# Substitutions in a nanobody against a DUF2809 domain-containing protein

The target is a DUF2809 domain-containing protein, or possibly one domain of it: MNRVALGFVLAMAYNSSILIFSKGLSGNLGAIDPLFSPNGCIGVLLWGLAYLALARSYADAPAVALVFALEKLFYGCHWLLWLKDHGGQLAEIRAADPLAGFFYSTYGSGDLVFMVFFGWVAWQHRHPKQANTSS

The starting binder is a nanobody, numbered sequentially along its chain: EVQLVESGGGLVQPGGSLRLSCAASGYIDDKNILGWYRQAPGKGREFVAAIISPDLTLYADSVKGRFTISRDNSKNTVYLQMNSLRAEDTAVYYCAARKNYIFSETYWGQGTQVTVSS

Modelled complex:
Amino acid sequence: MNRVALGFVLAMAYNSSILIFSKGLSGNLGAIDPLFSPNGCIGVLLWGLAYLALARSYADAPAVALVFALEKLFYGCHWLLWLKDHGGQLAEIRAADPLAGFFYSTYGSGDLVFMVFFGWVAWQHRHPKQANTSS
Amino acid sequence: EVQLVESGGGLVQPGGSLRLSCAASGYIDDKNILGWYRQAPGKGREFVAAIISPDLTLYADSVKGRFTISRDNSKNTVYLQMNSLRAEDTAVYYCAARKNYIFSETYWGQGTQVTVSS
């Protein structure tokens, strides 16, 4: 498995960790921010499956990698806005639910890292390969 | 600036109830995080309960189902209703207020003693 494919698999693994932080989709995260309701967490898992599905074909579908970068940008920006408007809550969240507290302290930073990765993939493959097709 | 004054502590038997009050001198709006912490002798200060938004309250696992935090905006007061008290609830209870942004400073009350003993 090449390094880029590994990056897609790592992104899938990153999204899958929401099963741990949500305590098996218990609704604990959604009580704090509705974006991470059980349904929202299922959406995060589905995005992870999409990353895995592209892990061996990213060179042929740079527009899809760009969509993944935009998706990660959305979550990263949402997280930064949440920190601005609600970040004072983190001390109490960590005290009441340490897993949720860790999640809300960090999730967007990982999403921003993968946004850069997916954007780089999309950029590196933005030009179609020149075909050796005879007319 | 907010100043916080706790009251309502005292001596109570196990299984009993107390209601702590925290009066604020100064403006408290819905954006302030209001909470209660406690410190037993020889231990660090531990989280008890907080109102982190109008729709969300949090409780430490050790007090869930027994304690209820609430606020009365007309009296500028935060309450902690403590039911089914246990000896391990014995501590000085502190009211806390903080603004709802990261790295905000916490304003503390002076504390009120709660003793649960036969």

All structures and outcomes here are computed predictions, not laboratory measurements.

## Design 1: Y59→K

Problem: A colleague thinks Y59→K makes the starting binder hold the target more poorly. Is that so?

Solution: No, predicted binding is comparable. Tyrosine and lysine at this CDR2 position both only graze target A96, so the interface changes little. Y59 stays.

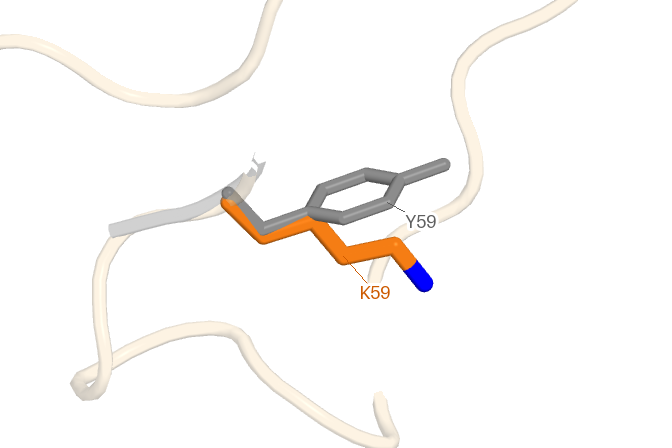
Y59→K, with the old side chain gray and the new one orange; target residues, blue in other close-ups, are too distant to be drawn. Only one of the repeated predictions is pictured each time, with dashes for its possible hydrogen bonds; only those that persist from model to model count as bonds in the text.

## Design 2: K99→N

Problem: Does the K99→N variant outperform the best design so far?

Solution: No, they are predicted to perform alike. Either CDR3 residue just brushes target G88. The neighboring binder residue N100 gains a backbone-to-backbone hydrogen bond with G88, but no clear benefit follows, and K99 stays.

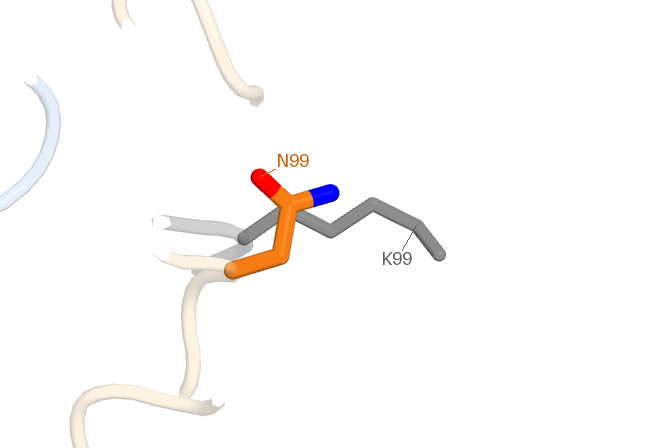
K99→N, with no target residue near enough to be drawn.

## Design 3: I102→T

Problem: Is I102→T predicted to improve on the best design so far?

Solution: No, the two are roughly equal. In CDR3, isoleucine rests against target G87, while the smaller, polar threonine only skims G87 and G88. Binder I33 also loses its contact with target G88, and binder L56 its contacts with target A31 and I32. It is unclear why these losses cost so little. The substitution is set aside.

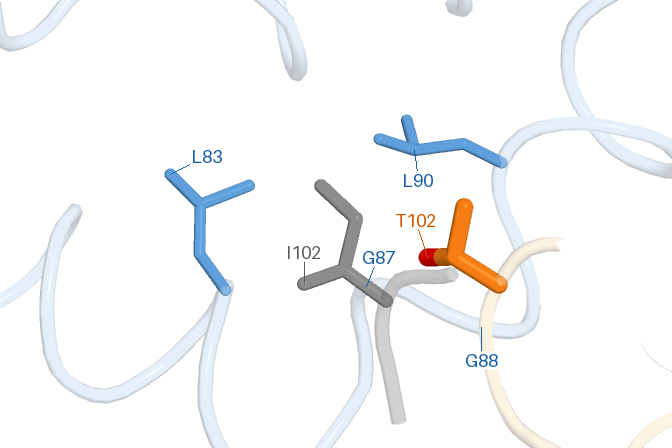
I102→T beside target L83, G87, G88 and L90.

## Design 4: Y101→G

Problem: Is the effect of Y101→G on affinity positive, negative or null?

Solution: Negative, in the prediction. This CDR3 tyrosine lightly touches target K84, G87 and G88, and glycine keeps only the touch on G88. Packing is also lost between binder I33 and target G88, and between binder F47 and target E92. Glycine may make the loop too flexible to settle well. Y101 stays.

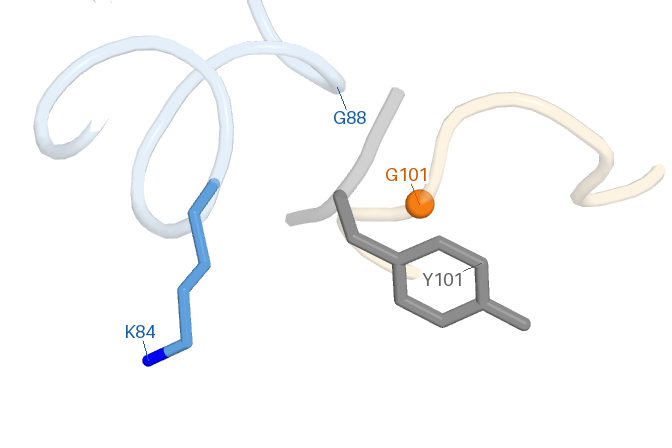
Y101→G beside target K84 and G88.

## Design 5: I102→L

Problem: Would I102→L tighten or loosen the grip on the target?

Solution: It is predicted to tighten it. Leucine lies against target G87 as isoleucine does, but binder N100 now forms backbone-to-backbone hydrogen bonds with target G87 and G88. Leucine branches farther from the main chain than isoleucine, which may let CDR3 fit more closely against these glycines. I102→L is carried forward.

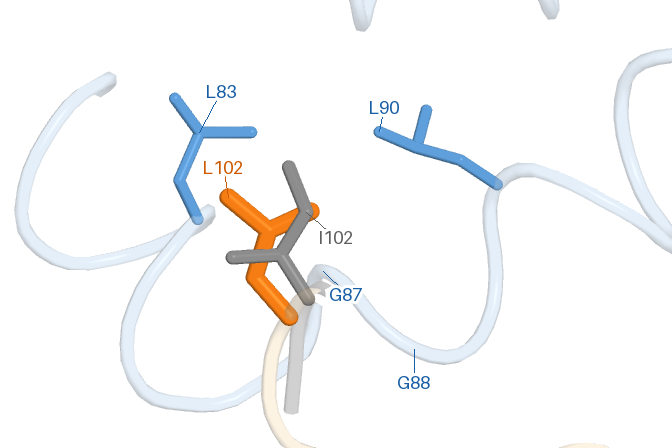
I102→L beside target L83, G87, G88 and L90.

## Design 6: I33→L

Problem: My colleague expects the I33→L variant to bind more poorly than the best design so far. Do you agree?

Solution: No, it is predicted to bind more strongly. In CDR1, isoleucine contacts target G88, Q89 and E92, and leucine keeps the latter two. Binder N100 gains packing against target Q89, and binder L102 gains a backbone-to-backbone hydrogen bond with target K84. Meanwhile, binder F47 loses its packing against target A96, and binder A50 and I52 lose theirs against target E92. A better-seated CDR3 plausibly outweighs those losses. I33→L is carried forward alongside I102→L.

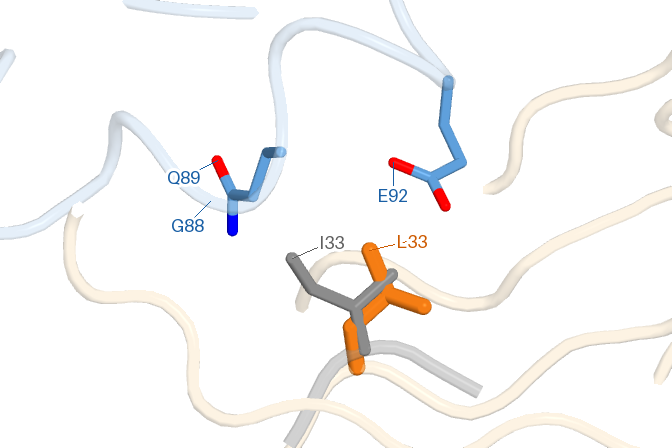
I33→L beside target G88, Q89 and E92.

## Design 7: L102→F

Problem: Does the L102→F variant outperform the best design so far?

Solution: No, it is predicted to underperform by a wide margin. Leucine sits against target G87 and hydrogen-bonds through its backbone to that of target K84. With phenylalanine, the binder cannot be placed reliably, so its new contacts are unknown. The ring may be too bulky for a site that accepts threonine, isoleucine and leucine. L102 stays.

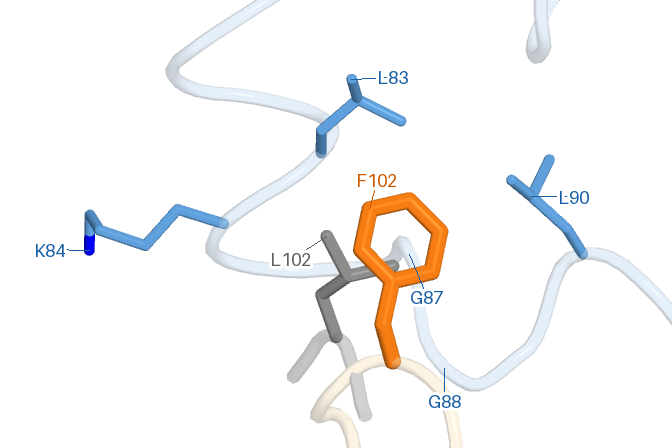
L102→F with target L83, K84, G87, G88 and L90.

## Design 8: N100→R

Problem: Could you tell me whether N100→R is predicted to be an improvement on the best design so far?

Solution: No, it is a step backward. This CDR3 asparagine hydrogen-bonds to target Q89, lies against it, and pairs its backbone with that of target G88. Arginine keeps the packing and the backbone bond, contacts target D85 and H86, and adds bonds to the backbones of target D85 and G87. However, the Q89 hydrogen bond disappears, as does the bond from binder L102 to target K84. Fitting a long, charged side chain may disturb the loop. N100 stays.

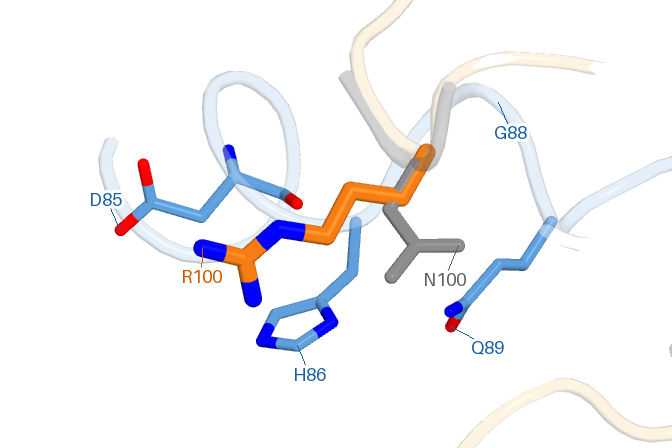
N100→R beside target D85, H86, G88 and Q89.

## Design 9: F103→G

Problem: Does F103→G have a positive, negative or null effect on affinity?

Solution: Null, as computed. Neither residue at this CDR3 position makes lasting contact with the target, which probably explains why the ring is dispensable. F103 stays.

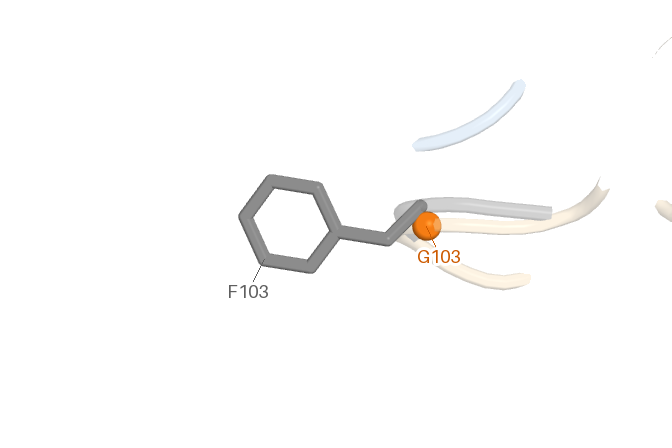
F103→G, with no target residue near enough to be drawn.

## Design 10: N100→E

Problem: Would N100→E tighten or loosen the binder's hold?

Solution: It is expected to loosen it greatly. Glutamate makes backbone bonds with target G87 and G88, but trades asparagine's hydrogen bond and packing with target Q89 for the same contacts with target H86. Binder A50 also regains contact with target E92. Leaving Q89 and bringing a negative charge near target D85 may both hurt. N100 stays.

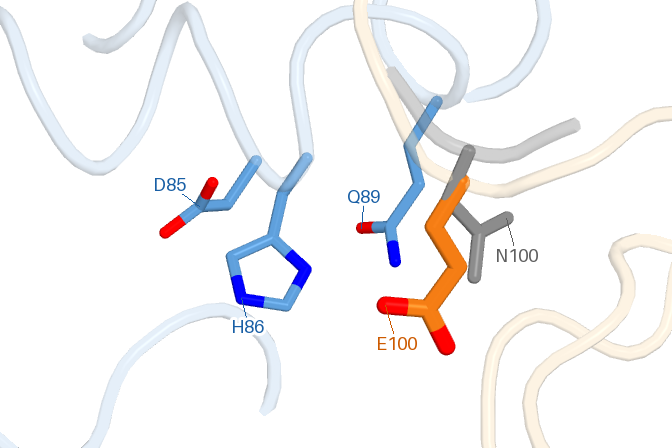
N100→E beside target D85, H86 and Q89.

## Design 11: T57→P

Problem: Is it true, as my colleague suspects, that the T57→P variant binds more poorly than the best design so far?

Solution: No, its predicted binding is stronger. Neither threonine nor proline at this CDR2 position holds a steady contact with the target, but binder I52 gains packing against target I93. Proline restricts the backbone and may favor a loop shape that brings those two hydrophobic side chains together. T57→P is carried forward with I33→L + I102→L.

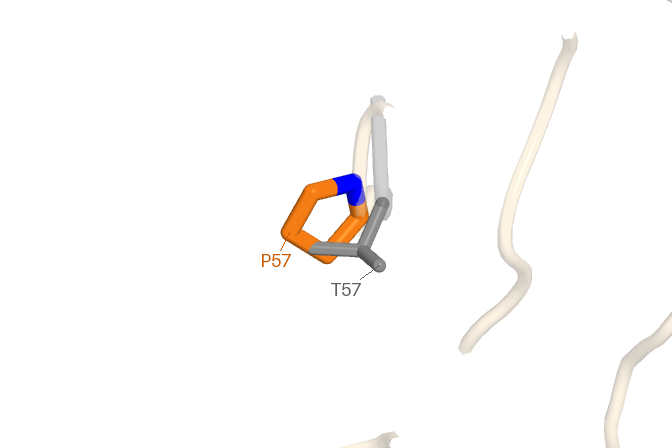
T57→P, with no target residue near enough to be drawn.

## Design 12: F103→G

Problem: With P57 now in the binder, does F103→G outperform the best design so far?

Solution: No, predicted performance is again alike. Position 103 has no lasting target contact before or after. Binder Y101 gains packing and a backbone-to-backbone hydrogen bond with target D85, without a clear advantage. F103 stays.

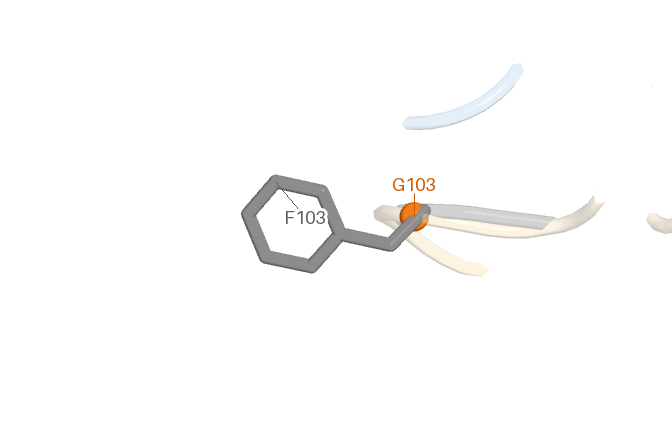
F103→G, with the target too distant to be drawn.

## Design 13: Y59→N

Problem: Would Y59→N be a predicted improvement on the best design so far?

Solution: No, a step backward. Asparagine grazes target A96 just as tyrosine does, while the backbone bond between binder L102 and target K84 is lost. The local contacts do not explain why asparagine hurts when lysine is tolerated in the starting binder. Y59 stays.

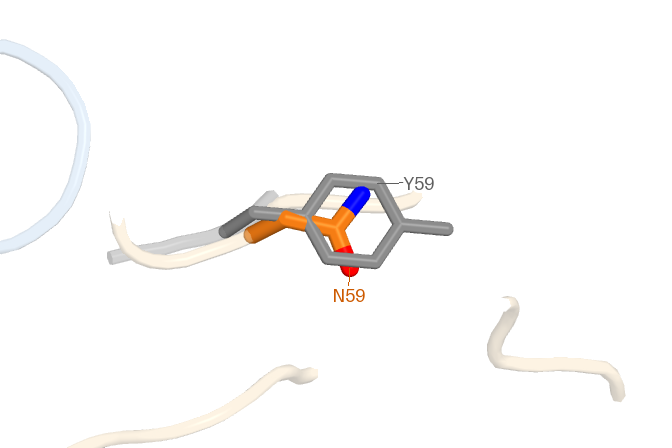
Y59→N, with no target residue near enough to be drawn.

## Design 14: L33→M

Problem: Is the effect of L33→M on affinity positive, negative or null?

Solution: The modelled effect is null. Leucine lies against target Q89 and E92, whereas the flexible, unbranched methionine keeps only E92. Binder F47 regains contact with target A96, which may offset the loss. L33 stays.

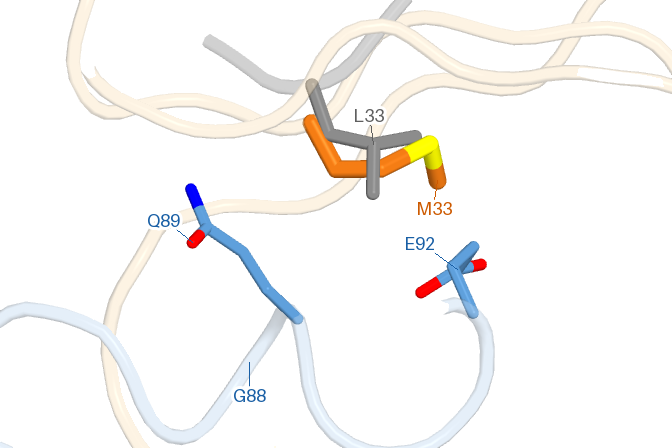
L33→M beside target G88, Q89 and E92.

## Design 15: I52→H

Problem: Would I52→H tighten or loosen the grip on the target?

Solution: It is predicted to loosen it sharply. This CDR2 isoleucine nestles against target Q89 and I93. Histidine keeps the Q89 contact and adds a hydrogen bond to it, but gives up I93, and binder L102 loses its backbone bond with target K84. A polar ring seems a poor replacement for hydrophobic packing here. I52 stays.

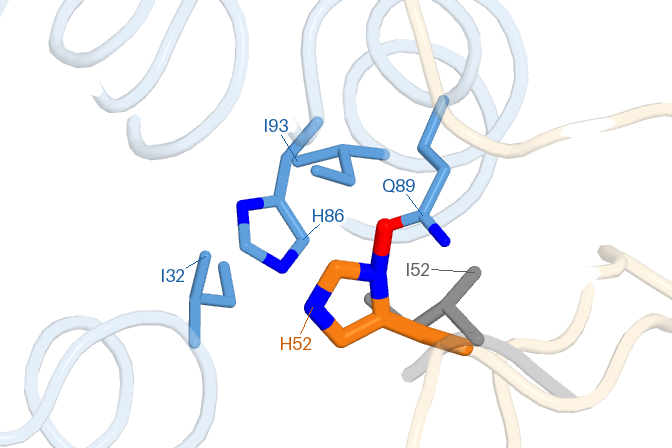
I52→H beside target I32, H86, Q89 and I93.

## Design 16: L56→P

Problem: A colleague believes the L56→P variant binds more poorly than the best design so far. What is your opinion?

Solution: The prediction agrees, and the drop is large. In CDR2, leucine covers target A31 and I32, while the proline variant yields no trustworthy bound arrangement. Proline may both remove that hydrophobic contact and distort the loop, even though it is favored one position later. L56 stays.

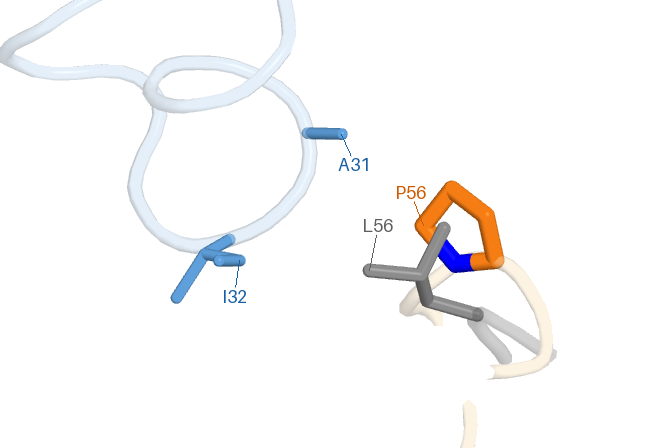
L56→P, laid onto the earlier design's pose, with target A31 and I32.

## Design 17: R98→Q

Problem: Does the R98→Q variant outperform the best design so far?

Solution: No, it is predicted to underperform severely. This CDR3 arginine forms a salt bridge with target E92 and a hydrogen bond to the backbone of target G88. With glutamine, the binder's position on the target is uncertain. Shorter and uncharged, glutamine cannot make the salt bridge, a likely reason for the decline. R98 stays.

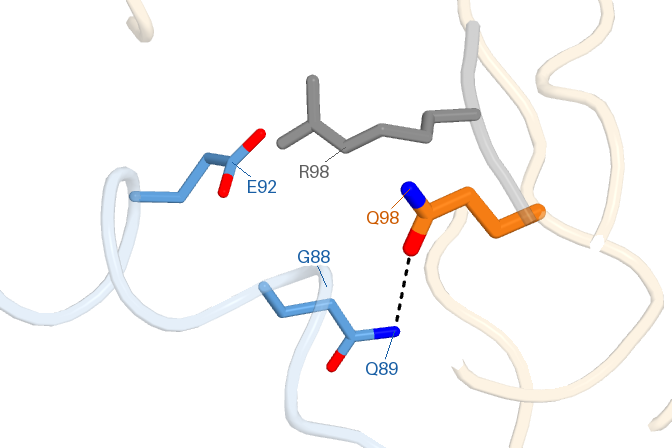
R98→Q with target G88, Q89 and E92.

## Design 18: N100→T

Problem: Is N100→T predicted to be an improvement on the best design so far?

Solution: No, it is roughly equal. Like asparagine, threonine rests against target Q89 and makes backbone bonds with target G87 and G88. It adds a hydrogen bond to the backbone of target D85, while binder Y101 gains packing against D85 and the backbone of binder S53 bonds to target Q89. A short, neutral, polar side chain appears to preserve the fit, though the added contacts bring no clear gain. N100 stays.

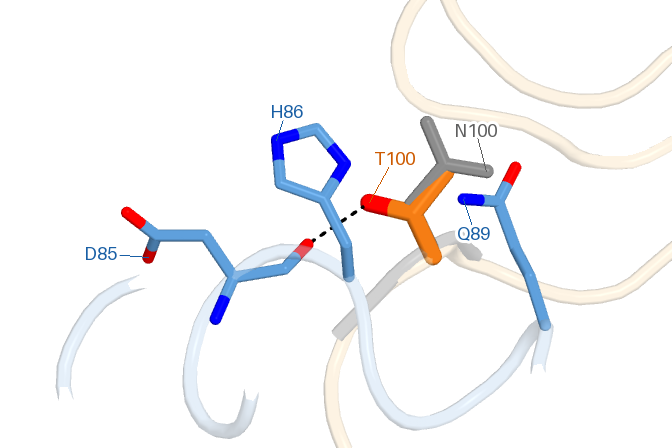
N100→T beside target D85, H86 and Q89.

## The final design

The best design overall carries I33→L + T57→P + I102→L. It is predicted to bind far better than the starting binder, and its interface is modelled with confidence.

Its sequence is: EVQLVESGGGLVQPGGSLRLSCAASGYIDDKNLLGWYRQAPGKGREFVAAIISPDLPLYADSVKGRFTISRDNSKNTVYLQMNSLRAEDTAVYYCAARKNYLFSETYWGQGTQVTVSS

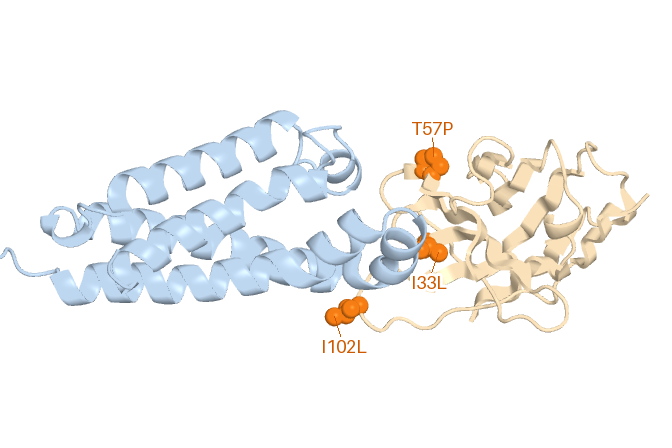
The whole final complex, with the target pale blue, the binder pale orange and the side chains that differ from the start as orange spheres.

## What does this target want from a binder?

The predictions favor a binder that surrounds target E92 with both polar partners and hydrophobic side chains. Binder R98 supplies the positive charge and Y37 a hydrogen bond, while L33, F47 and L58 pack around it. Binder Y37, F47 and L58 are never varied, so their roles rest on the modelled contacts alone. At binder position 33, leucine is favored over isoleucine, and methionine does about as well as leucine.

In CDR2, the predictions favor aliphatic side chains: I52 against target Q89 and I93, and L56 against target A31 and I32. Proline at binder position 57 appears to help indirectly.

In CDR3, they favor backbone hydrogen bonds to target K84, G87 and G88, with leucine at binder position 102 and a short, neutral, polar residue, asparagine or threonine, at 100. Binder positions 99 and 103 tolerate the substitutions tried.

The largest predicted penalties come from I52→H, L56→P, R98→Q, N100→E and L102→F, and it is also best to avoid Y59→N, N100→R and Y101→G. An added hydrogen bond does not by itself bring a predicted gain, especially when existing packing is given up for it.